# Side-chain changes in a nanobody against an MmcQ/YjbR family protein

The starting design was a nanobody modelled with all three CDR loops against its target, an MmcQ/YjbR family DNA-binding protein from Myxococcota. All structures were computed, and every change in binding described here is a prediction rather than a measurement. Residues are numbered sequentially along each chain, not by an antibody scheme.

Target sequence: MAAPRKTDKTADALRERALEYPETEEHFPWGERAIKVKGKVFLFLRADKTGLGLSLKLPLSGPDALREDFAEPTGYGLGKSGWVSFRFAPTVTPPTARLLGWLDESFRAVAPKTLVASLPPAKAPPQKRAAAKKAPAKKAATKAKRTAATKAPRR

Starting nanobody: QVQLVESGGGLVQAGGSLRLSCGASGTISKPIMAGWYRQASGKQRELVASIFINGGPSYADSVKGRFTISRDNAKNTVYLQMNSLKPEDTAVYYCKADLLRDNKLNEYWGQGTQVTVSS

Predicted structure:
Amino acid sequence: MAAPRKTDKTADALRERALEYPETEEHFPWGERAIKVKGKVFLFLRADKTGLGLSLKLPLSGPDALREDFAEPTGYGLGKSGWVSFRFAPTVTPPTARLLGWLDESFRAVAPKTLVASLPPAKAPPQKRAAAKKAPAKKAATKAKRTAATKAPRR
Amino acid sequence: QVQLVESGGGLVQAGGSLRLSCGASGTISKPIMAGWYRQASGKQRELVASIFINGGPSYADSVKGRFTISRDNAKNTVYLQMNSLKPEDTAVYYCKADLLRDNKLNEYWGQGTQVTVSS
Repeated sequence: MAAPRKTDKTADALRERALEYPETEEHFPWGERAIKVKGKVFLFLRADKTGLGLSLKLPLSGPDALREDFAEPTGYGLGKSGWVSFRFAPTVTPPTARLLGWLDESFRAVAPKTLVASLPPAKAPPQKRAAAKKAPAKKAATKAKRTAATKAPRR
Repeated sequence: QVQLVESGGGLVQAGGSLRLSCGASGTISKPIMAGWYRQASGKQRELVASIFINGGPSYADSVKGRFTISRDNAKNTVYLQMNSLKPEDTAVYYCKADLLRDNKLNEYWGQGTQVTVSS
């Protein structure tokens, strides 16, 4: 039995987190996953044996995200509106924490302002660790990582 | 408003080939999802092939290996190459496209083009 792909694990994390936001629902236009808030899409997501593909609206982090070789402006003119598309081969471990932070930005960019105002403030972007090029054993000291994502806090 | 126009349908012998085209008219945002549905007489409309911004083409099992969807973004046109046609492929073929405007998906359908495969 083959182990789940890392791209499948990341896709599951993105899907689960996206549906934890208020007023969200999952749709499958053409059999492809789109997650909406109040009728507007903030996540397009595909994961299969060819890898992981997703698109997010990133009006703030778009330029930084586009420095990565796994990111490109979303095609068909959507890049001018701040949409960024991400691709990962099935053998790659995607940067799940970074993608979850970008997911939070996408939700907040798309959702109604009154709904966003009812959420906890967005956290600062995750720091790049000086040792990120190696496994982050000592990075446990950079704390709060377990709560850096937008967990459903008590209101 | 965007109108989708299909062309390339017709009558063909079993084993033959056809190429369907779907172009858009009017004021256009480029679609993020596009593809083909078909409806045989007395049956439900079914998805045949689609092309999506985050991945490669996708096909119904019944056409996999015989049909190829492609897109020419410069011409804003979607194609369906249909090879090794069978009588079971007889149907009206509809182009569909989804555009994202103000982060909402807006779907558009063509009027359909008849494909008839004779045995």

The binder surrounded the target's loop residue W30 with M33, Y37, L47, S50, K96 and D98. Its I32, F52, L100 and L105 also lay against the target's F44, on a neighbouring strand. To one side, binder K30, I53 and R71 met target Y76; to the other, CDR3 reached target K40, V41 and K57. Each round edited the best design so far, called the parent sequence.

## 1. I53K/N54S

The I53K/N54S variant's predicted grip on the target was far looser than before. In CDR2, I53 had rested on target T74 and Y76, while N54 had hydrogen-bonded to target S55 and the backbone of F44. The variant could not be placed reliably, so its contacts were unknown. A charge beside an aromatic ring or a shorter reach at 54 could have been responsible. Neither edit was kept.

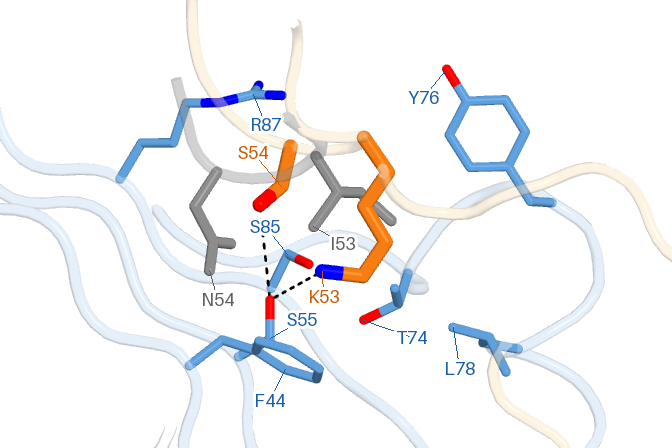
I53K/N54S near target F44, S55, T74 and Y76, with old side chains in gray, new ones in orange and target residues in blue. The close-ups each come from a single predicted structure, whose polar contacts are dashed; the text goes by what most predictions agree on, which may be fewer bonds.

## 2. I53L

With I53L alone, the model indicated tighter binding than for the parent sequence. Leucine kept isoleucine's contacts with target T74 and Y76 and also reached F44, although binder N54 lost its hydrogen bond to that residue's backbone. Branching one carbon farther from the main chain probably fitted better between the aromatic rings. The edit was carried forward.

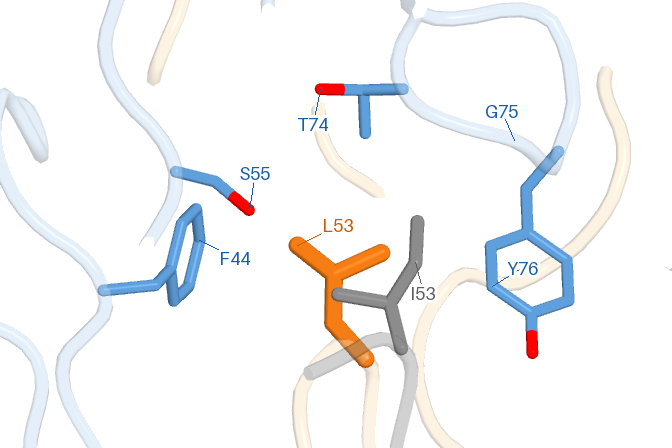
I53L beside target F44, T74 and Y76.

## 3. K30G/N103D

K30G/N103D rendered the binder stickier toward the target in the prediction. In CDR1, K30 had leaned on target Y76, whereas glycine formed a hydrogen bond with it, backbone to backbone. In CDR3, aspartate preserved the asparagine's hydrogen bonds to target V41 and W83 and added a salt bridge to K57. An acid plausibly suited this lysine-bearing patch, but the gain could not be divided between the edits. Both entered the parent sequence.

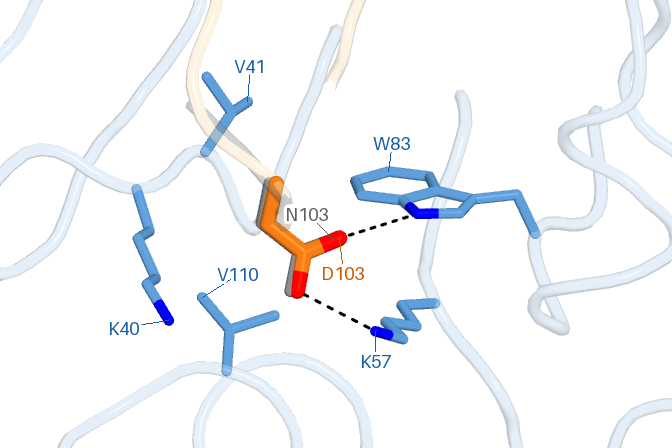
N103D among target K40, V41, K57, W83 and V110.

## 4. P31V

P31V pushed predicted binding downward. Both proline and valine only grazed target Y76, but binder I32 lost its contact with that ring, and L53 lost a backbone hydrogen bond to target E32. Proline restricts the backbone and may have held CDR1 in a useful shape, so it stayed.

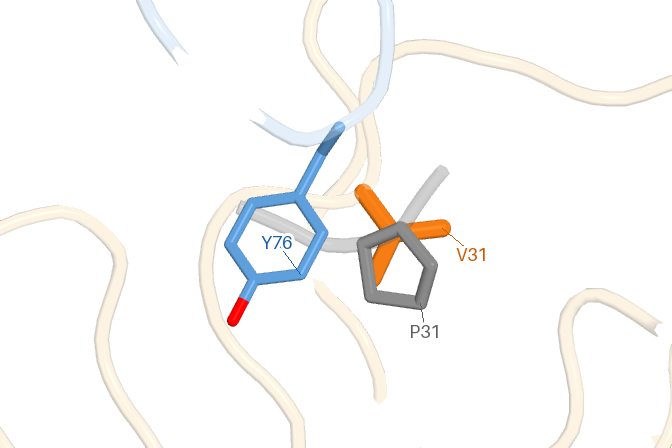
P31V next to target Y76.

## 5. G56S

G56S impaired computed binding to the target and was dropped. The CDR2 glycine had brushed target R46, while serine made no lasting contact. Binder F52 shifted from target R46 to E32, and N54 no longer packed against E32. The turn may have needed a backbone conformation that glycine adopts more easily.

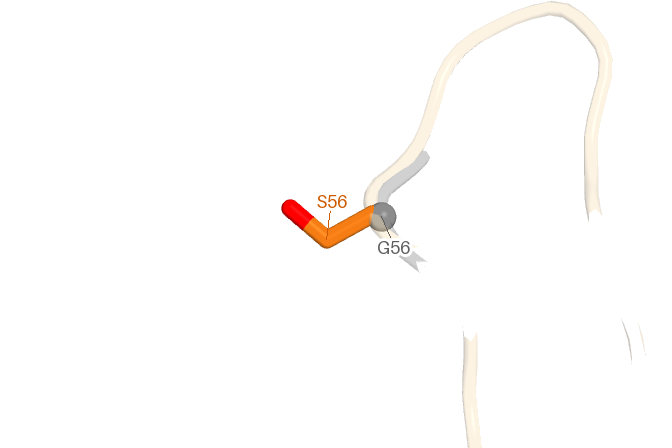
G56S, with no target residue near enough to be drawn.

## 6. D102F/L105V

The D102F/L105V variant was predicted to hold the target much more loosely. Phenylalanine gave up the salt bridge from binder D102 to target K40 and scarcely met that lysine. Valine retained only F44 of the target patch, P29, V41 and F44, that leucine had covered. CDR3 thus lost both a charge pair and nonpolar packing, either of which might have dominated. The parent sequence stood.

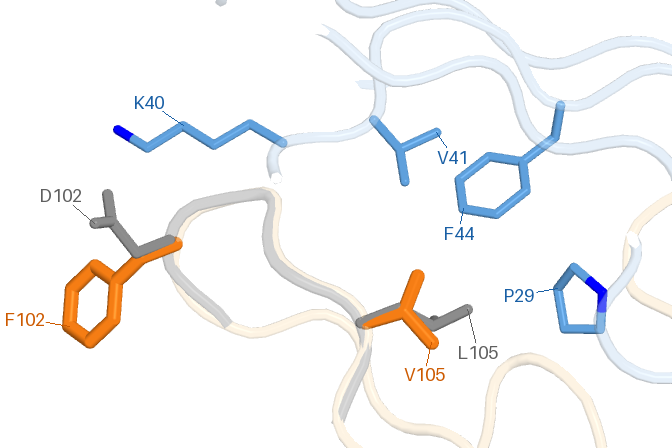
D102F/L105V facing target P29, K40, V41 and F44.

## 7. I28F

For I28F, the calculation pointed to weaker binding than the parent sequence offered. Neither residue at this CDR1 position touched the target consistently, yet binder M33, L53 and N54 each lost an interaction with target E32. The bulkier ring may have disturbed the loops indirectly, and it was not retained.

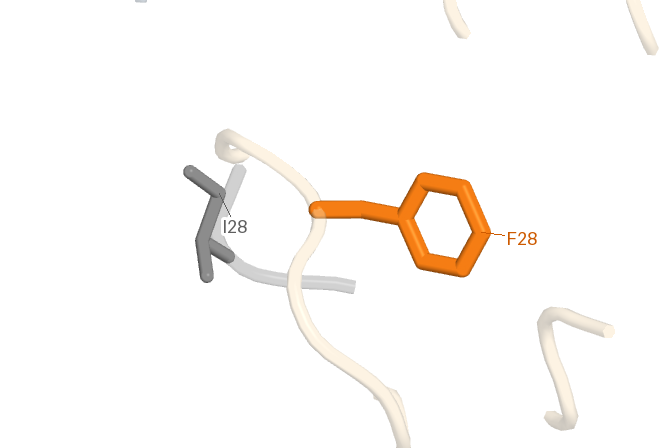
I28F, with the old binder laid onto the new pose and no target residue near enough to be drawn.

## 8. K104R

K104R left the modelled binder about as sticky as before. The CDR3 lysine had lain against target K40. Arginine did likewise and hydrogen-bonded to the backbone of target K38, but brought its positive charge close to K40. The bond and the repulsion may have cancelled, and lysine remained.

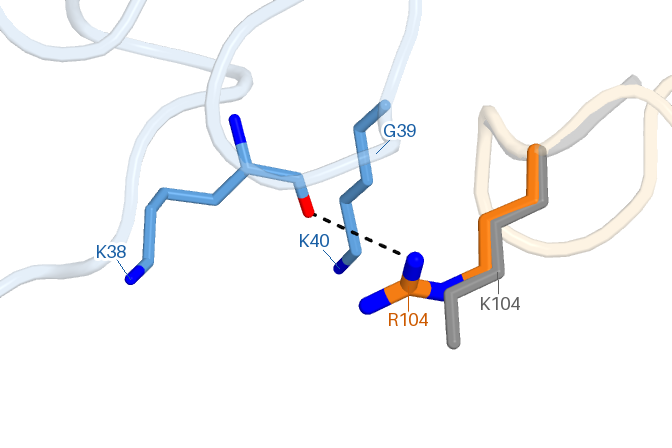
K104R near target K38, G39 and K40.

## 9. M33H/L100M

M33H/L100M moved predicted binding in neither direction. In CDR1, histidine kept methionine's packing on target P29, W30 and F44 and hydrogen-bonded to E32. In CDR3, methionine covered target F44, L78 and W83 as leucine had. Elsewhere, binder D102 lost its salt bridge and binder R71 approached the like-charged target R87, perhaps offsetting the new bond. The pair was not adopted.

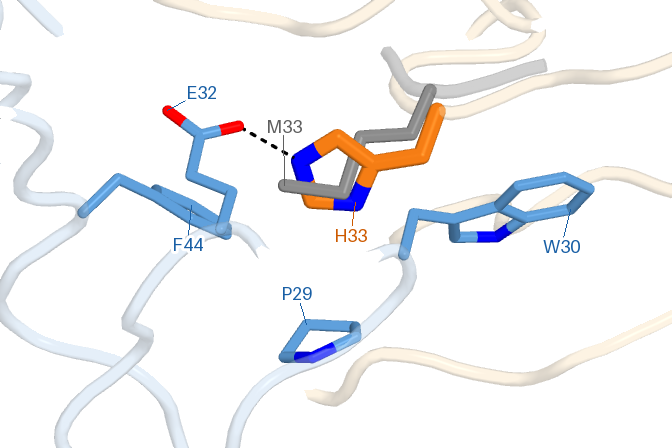
M33H against target P29, W30, E32 and F44.

## 10. S58Y

S58Y made no appreciable difference to computed binding. Neither serine nor tyrosine at this CDR2 position engaged the target steadily, so the added ring apparently had nothing to pack against. Serine was kept.

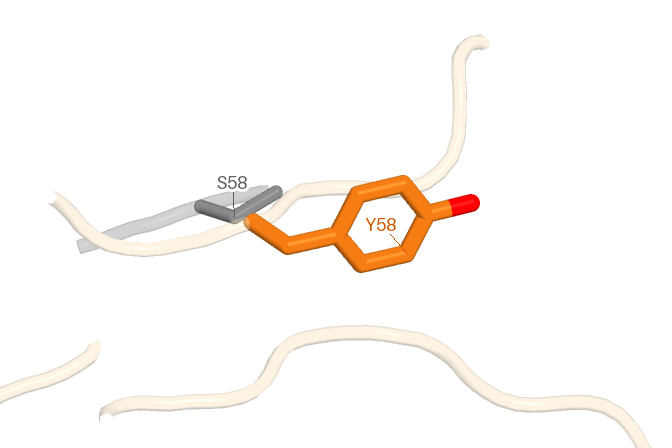
S58Y, with no target residue within drawing range.

## 11. N54L

With N54L, the predicted grip on the target tightened. Asparagine had made side-chain hydrogen bonds to target E32 and S55. Leucine surrendered these but extended the packing to target F44, L45 and R46. The binder's backbone at 54 still bonded to target E32 and now also to R87, and binder G55 gained a backbone bond to E32. Covering the strand surface seemed to be worth more than the polar side chain, and this variant became the parent sequence.

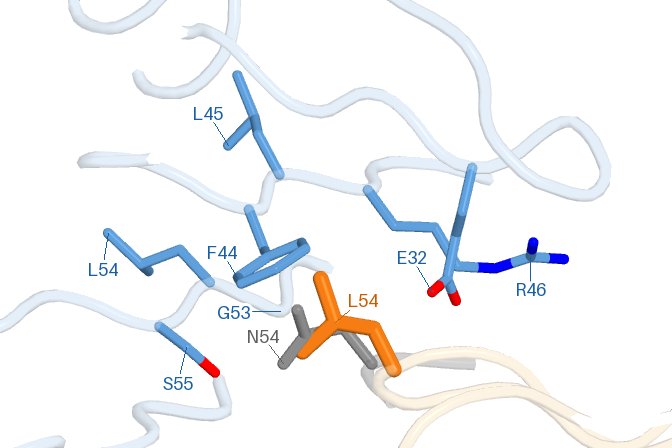
N54L against target E32, F44, L45, R46 and S55.

## 12. G35S

After G35S, the binder was expected to bind far less well than the parent sequence. Glycine, at the end of CDR1, had lightly touched target W30, and serine made no stable contact. Binder I32 and D98 now packed on W30, but I32 left target Y76, and M33 left target P29 and F44. Even a small side chain here probably crowded the space around the tryptophan and shifted the interface. The edit was discarded.

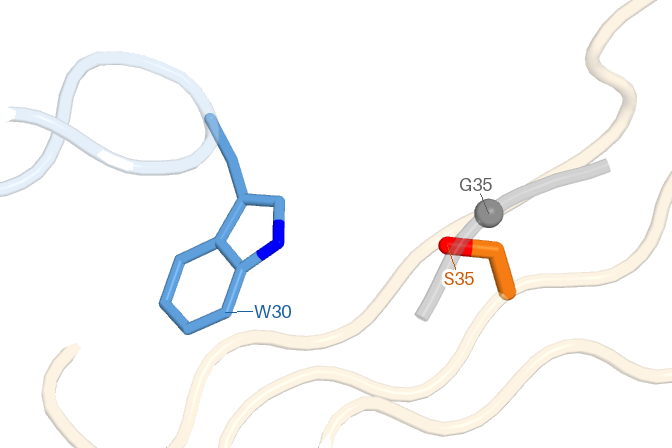
G35S beside target W30.

## 13. G30N

G30N made the binder less sticky in the model and was set aside. Asparagine rested on target Y76, as the original lysine had, without glycine's backbone hydrogen bond. Binder L53 and L54 also lost their backbone bonds to target E32. This suggested that glycine allowed a closer main-chain approach than either larger residue.

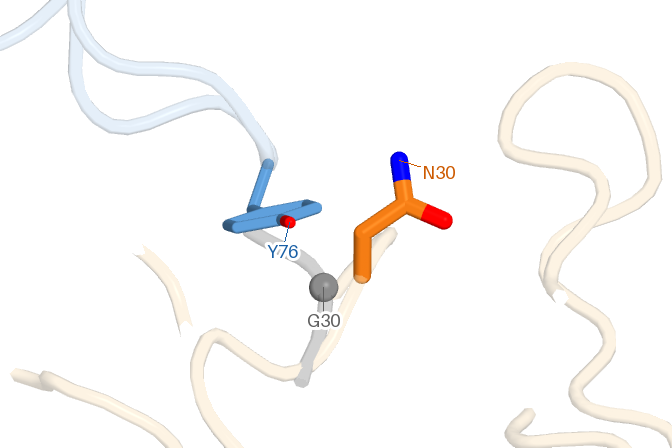
G30N next to target Y76.

## 14. L100I

L100I left predicted binding essentially level. Leucine had touched target V41, F44, L78 and W83, while isoleucine reached only F44 and L78. Together with the earlier methionine, this implied some tolerance among nonpolar side chains of similar size. The parent sequence kept leucine.

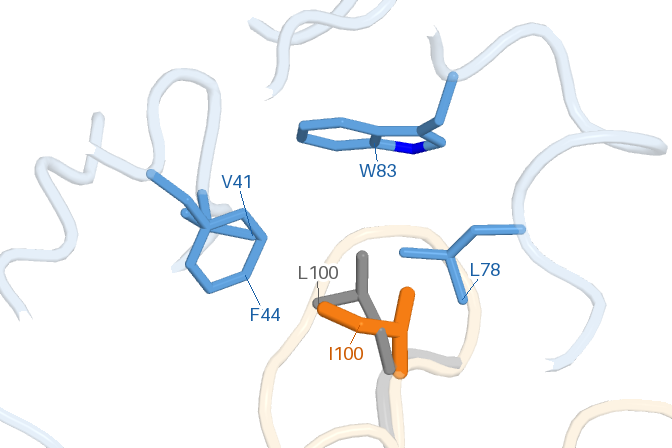
L100I facing target V41, F44, L78 and W83.

## 15. L53W/L54Y

L53W/L54Y severely impaired modelled binding. Tryptophan lay on target T74 and Y76 but lost leucine's contact with F44, and tyrosine no longer packed on target E32 or L45. The backbone hydrogen bonds from binder positions 53 to 55 to target E32 all disappeared. The rings were probably too bulky together for CDR2 to seat, although neither was tested alone. Both leucines stayed.

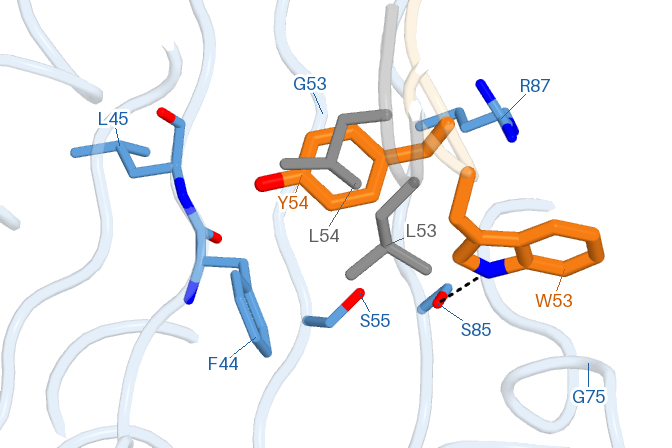
L53W/L54Y near target F44, L45, S55 and R87.

## 16. P31K

The P31K variant's computed hold on the target was weaker than before. Lysine packed on target Y76 more fully than proline had, but binder G30 lost its backbone bond there, and I32 came away from target F44 and Y76. As with valine, replacing proline appeared to unsettle CDR1, and the edit was not kept.

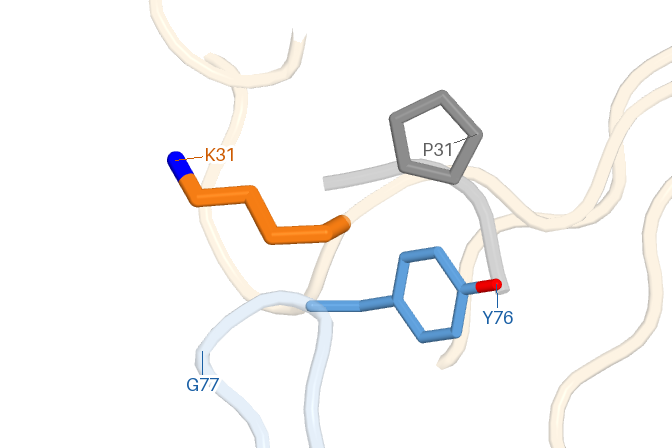
P31K beside target Y76 and G77.

## 17. I28L/L105F

I28L/L105F was predicted to bind less tightly than the parent sequence. Position 28 again made no steady contact. Phenylalanine at 105 kept leucine's target partners, P29, V41 and F44, and added H27, A34 and K36. These contacts did not explain the decline, which could have come from either edit. Neither was carried forward.

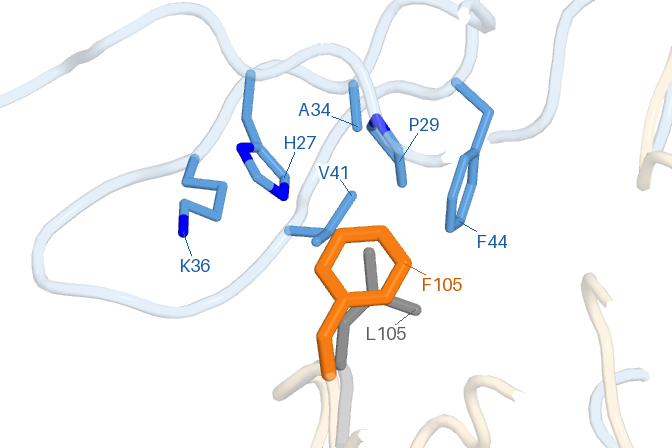
L105F among target H27, P29, A34, K36, V41 and F44.

## The resulting design

The best design was that of round 11, carrying K30G/I53L/N54L/N103D. It was predicted to bind far better than the start, with a confidently modelled interface.

Final nanobody: QVQLVESGGGLVQAGGSLRLSCGASGTISGPIMAGWYRQASGKQRELVASIFLLGGPSYADSVKGRFTISRDNAKNTVYLQMNSLKPEDTAVYYCKADLLRDDKLNEYWGQGTQVTVSS

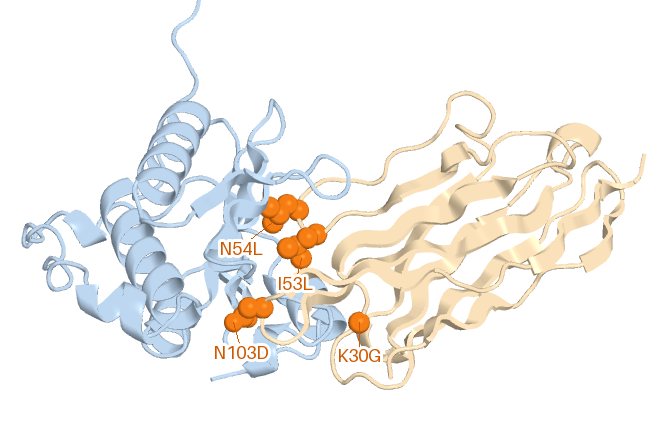
The final complex, with the target in pale blue, the binder in pale orange and side chains that differ from the start as orange spheres.

## What the target asked of a binder

The predictions favored nonpolar cover for target F44 and its surroundings, supplied by binder I32, M33, L53, L54, L100 and L105. Leucine at 53 and at 54 each helped on its own, and the backbone of this turn bonded to target E32 and R87. Position 100 tolerated other medium-sized nonpolar residues. Target W30 sat among binder M33, Y37, S50, F52, K96 and D98, and seemed to need the room left by G35.

At the edges, the models favored glycine at binder position 30 for a backbone bond to target Y76, and aspartates at 102 and 103 opposite target K40 and K57, although neither acid was tested alone.

The predictions argued against replacing the binder's G30, P31, G35 or G56, enlarging I28 to an aromatic, or placing large rings at both 53 and 54. Both variants that altered L105 also fared worse, though each carried a second edit. Overall, the models favored snug aliphatic packing with the loop backbones undisturbed, and additional contacts alone did not ensure a gain.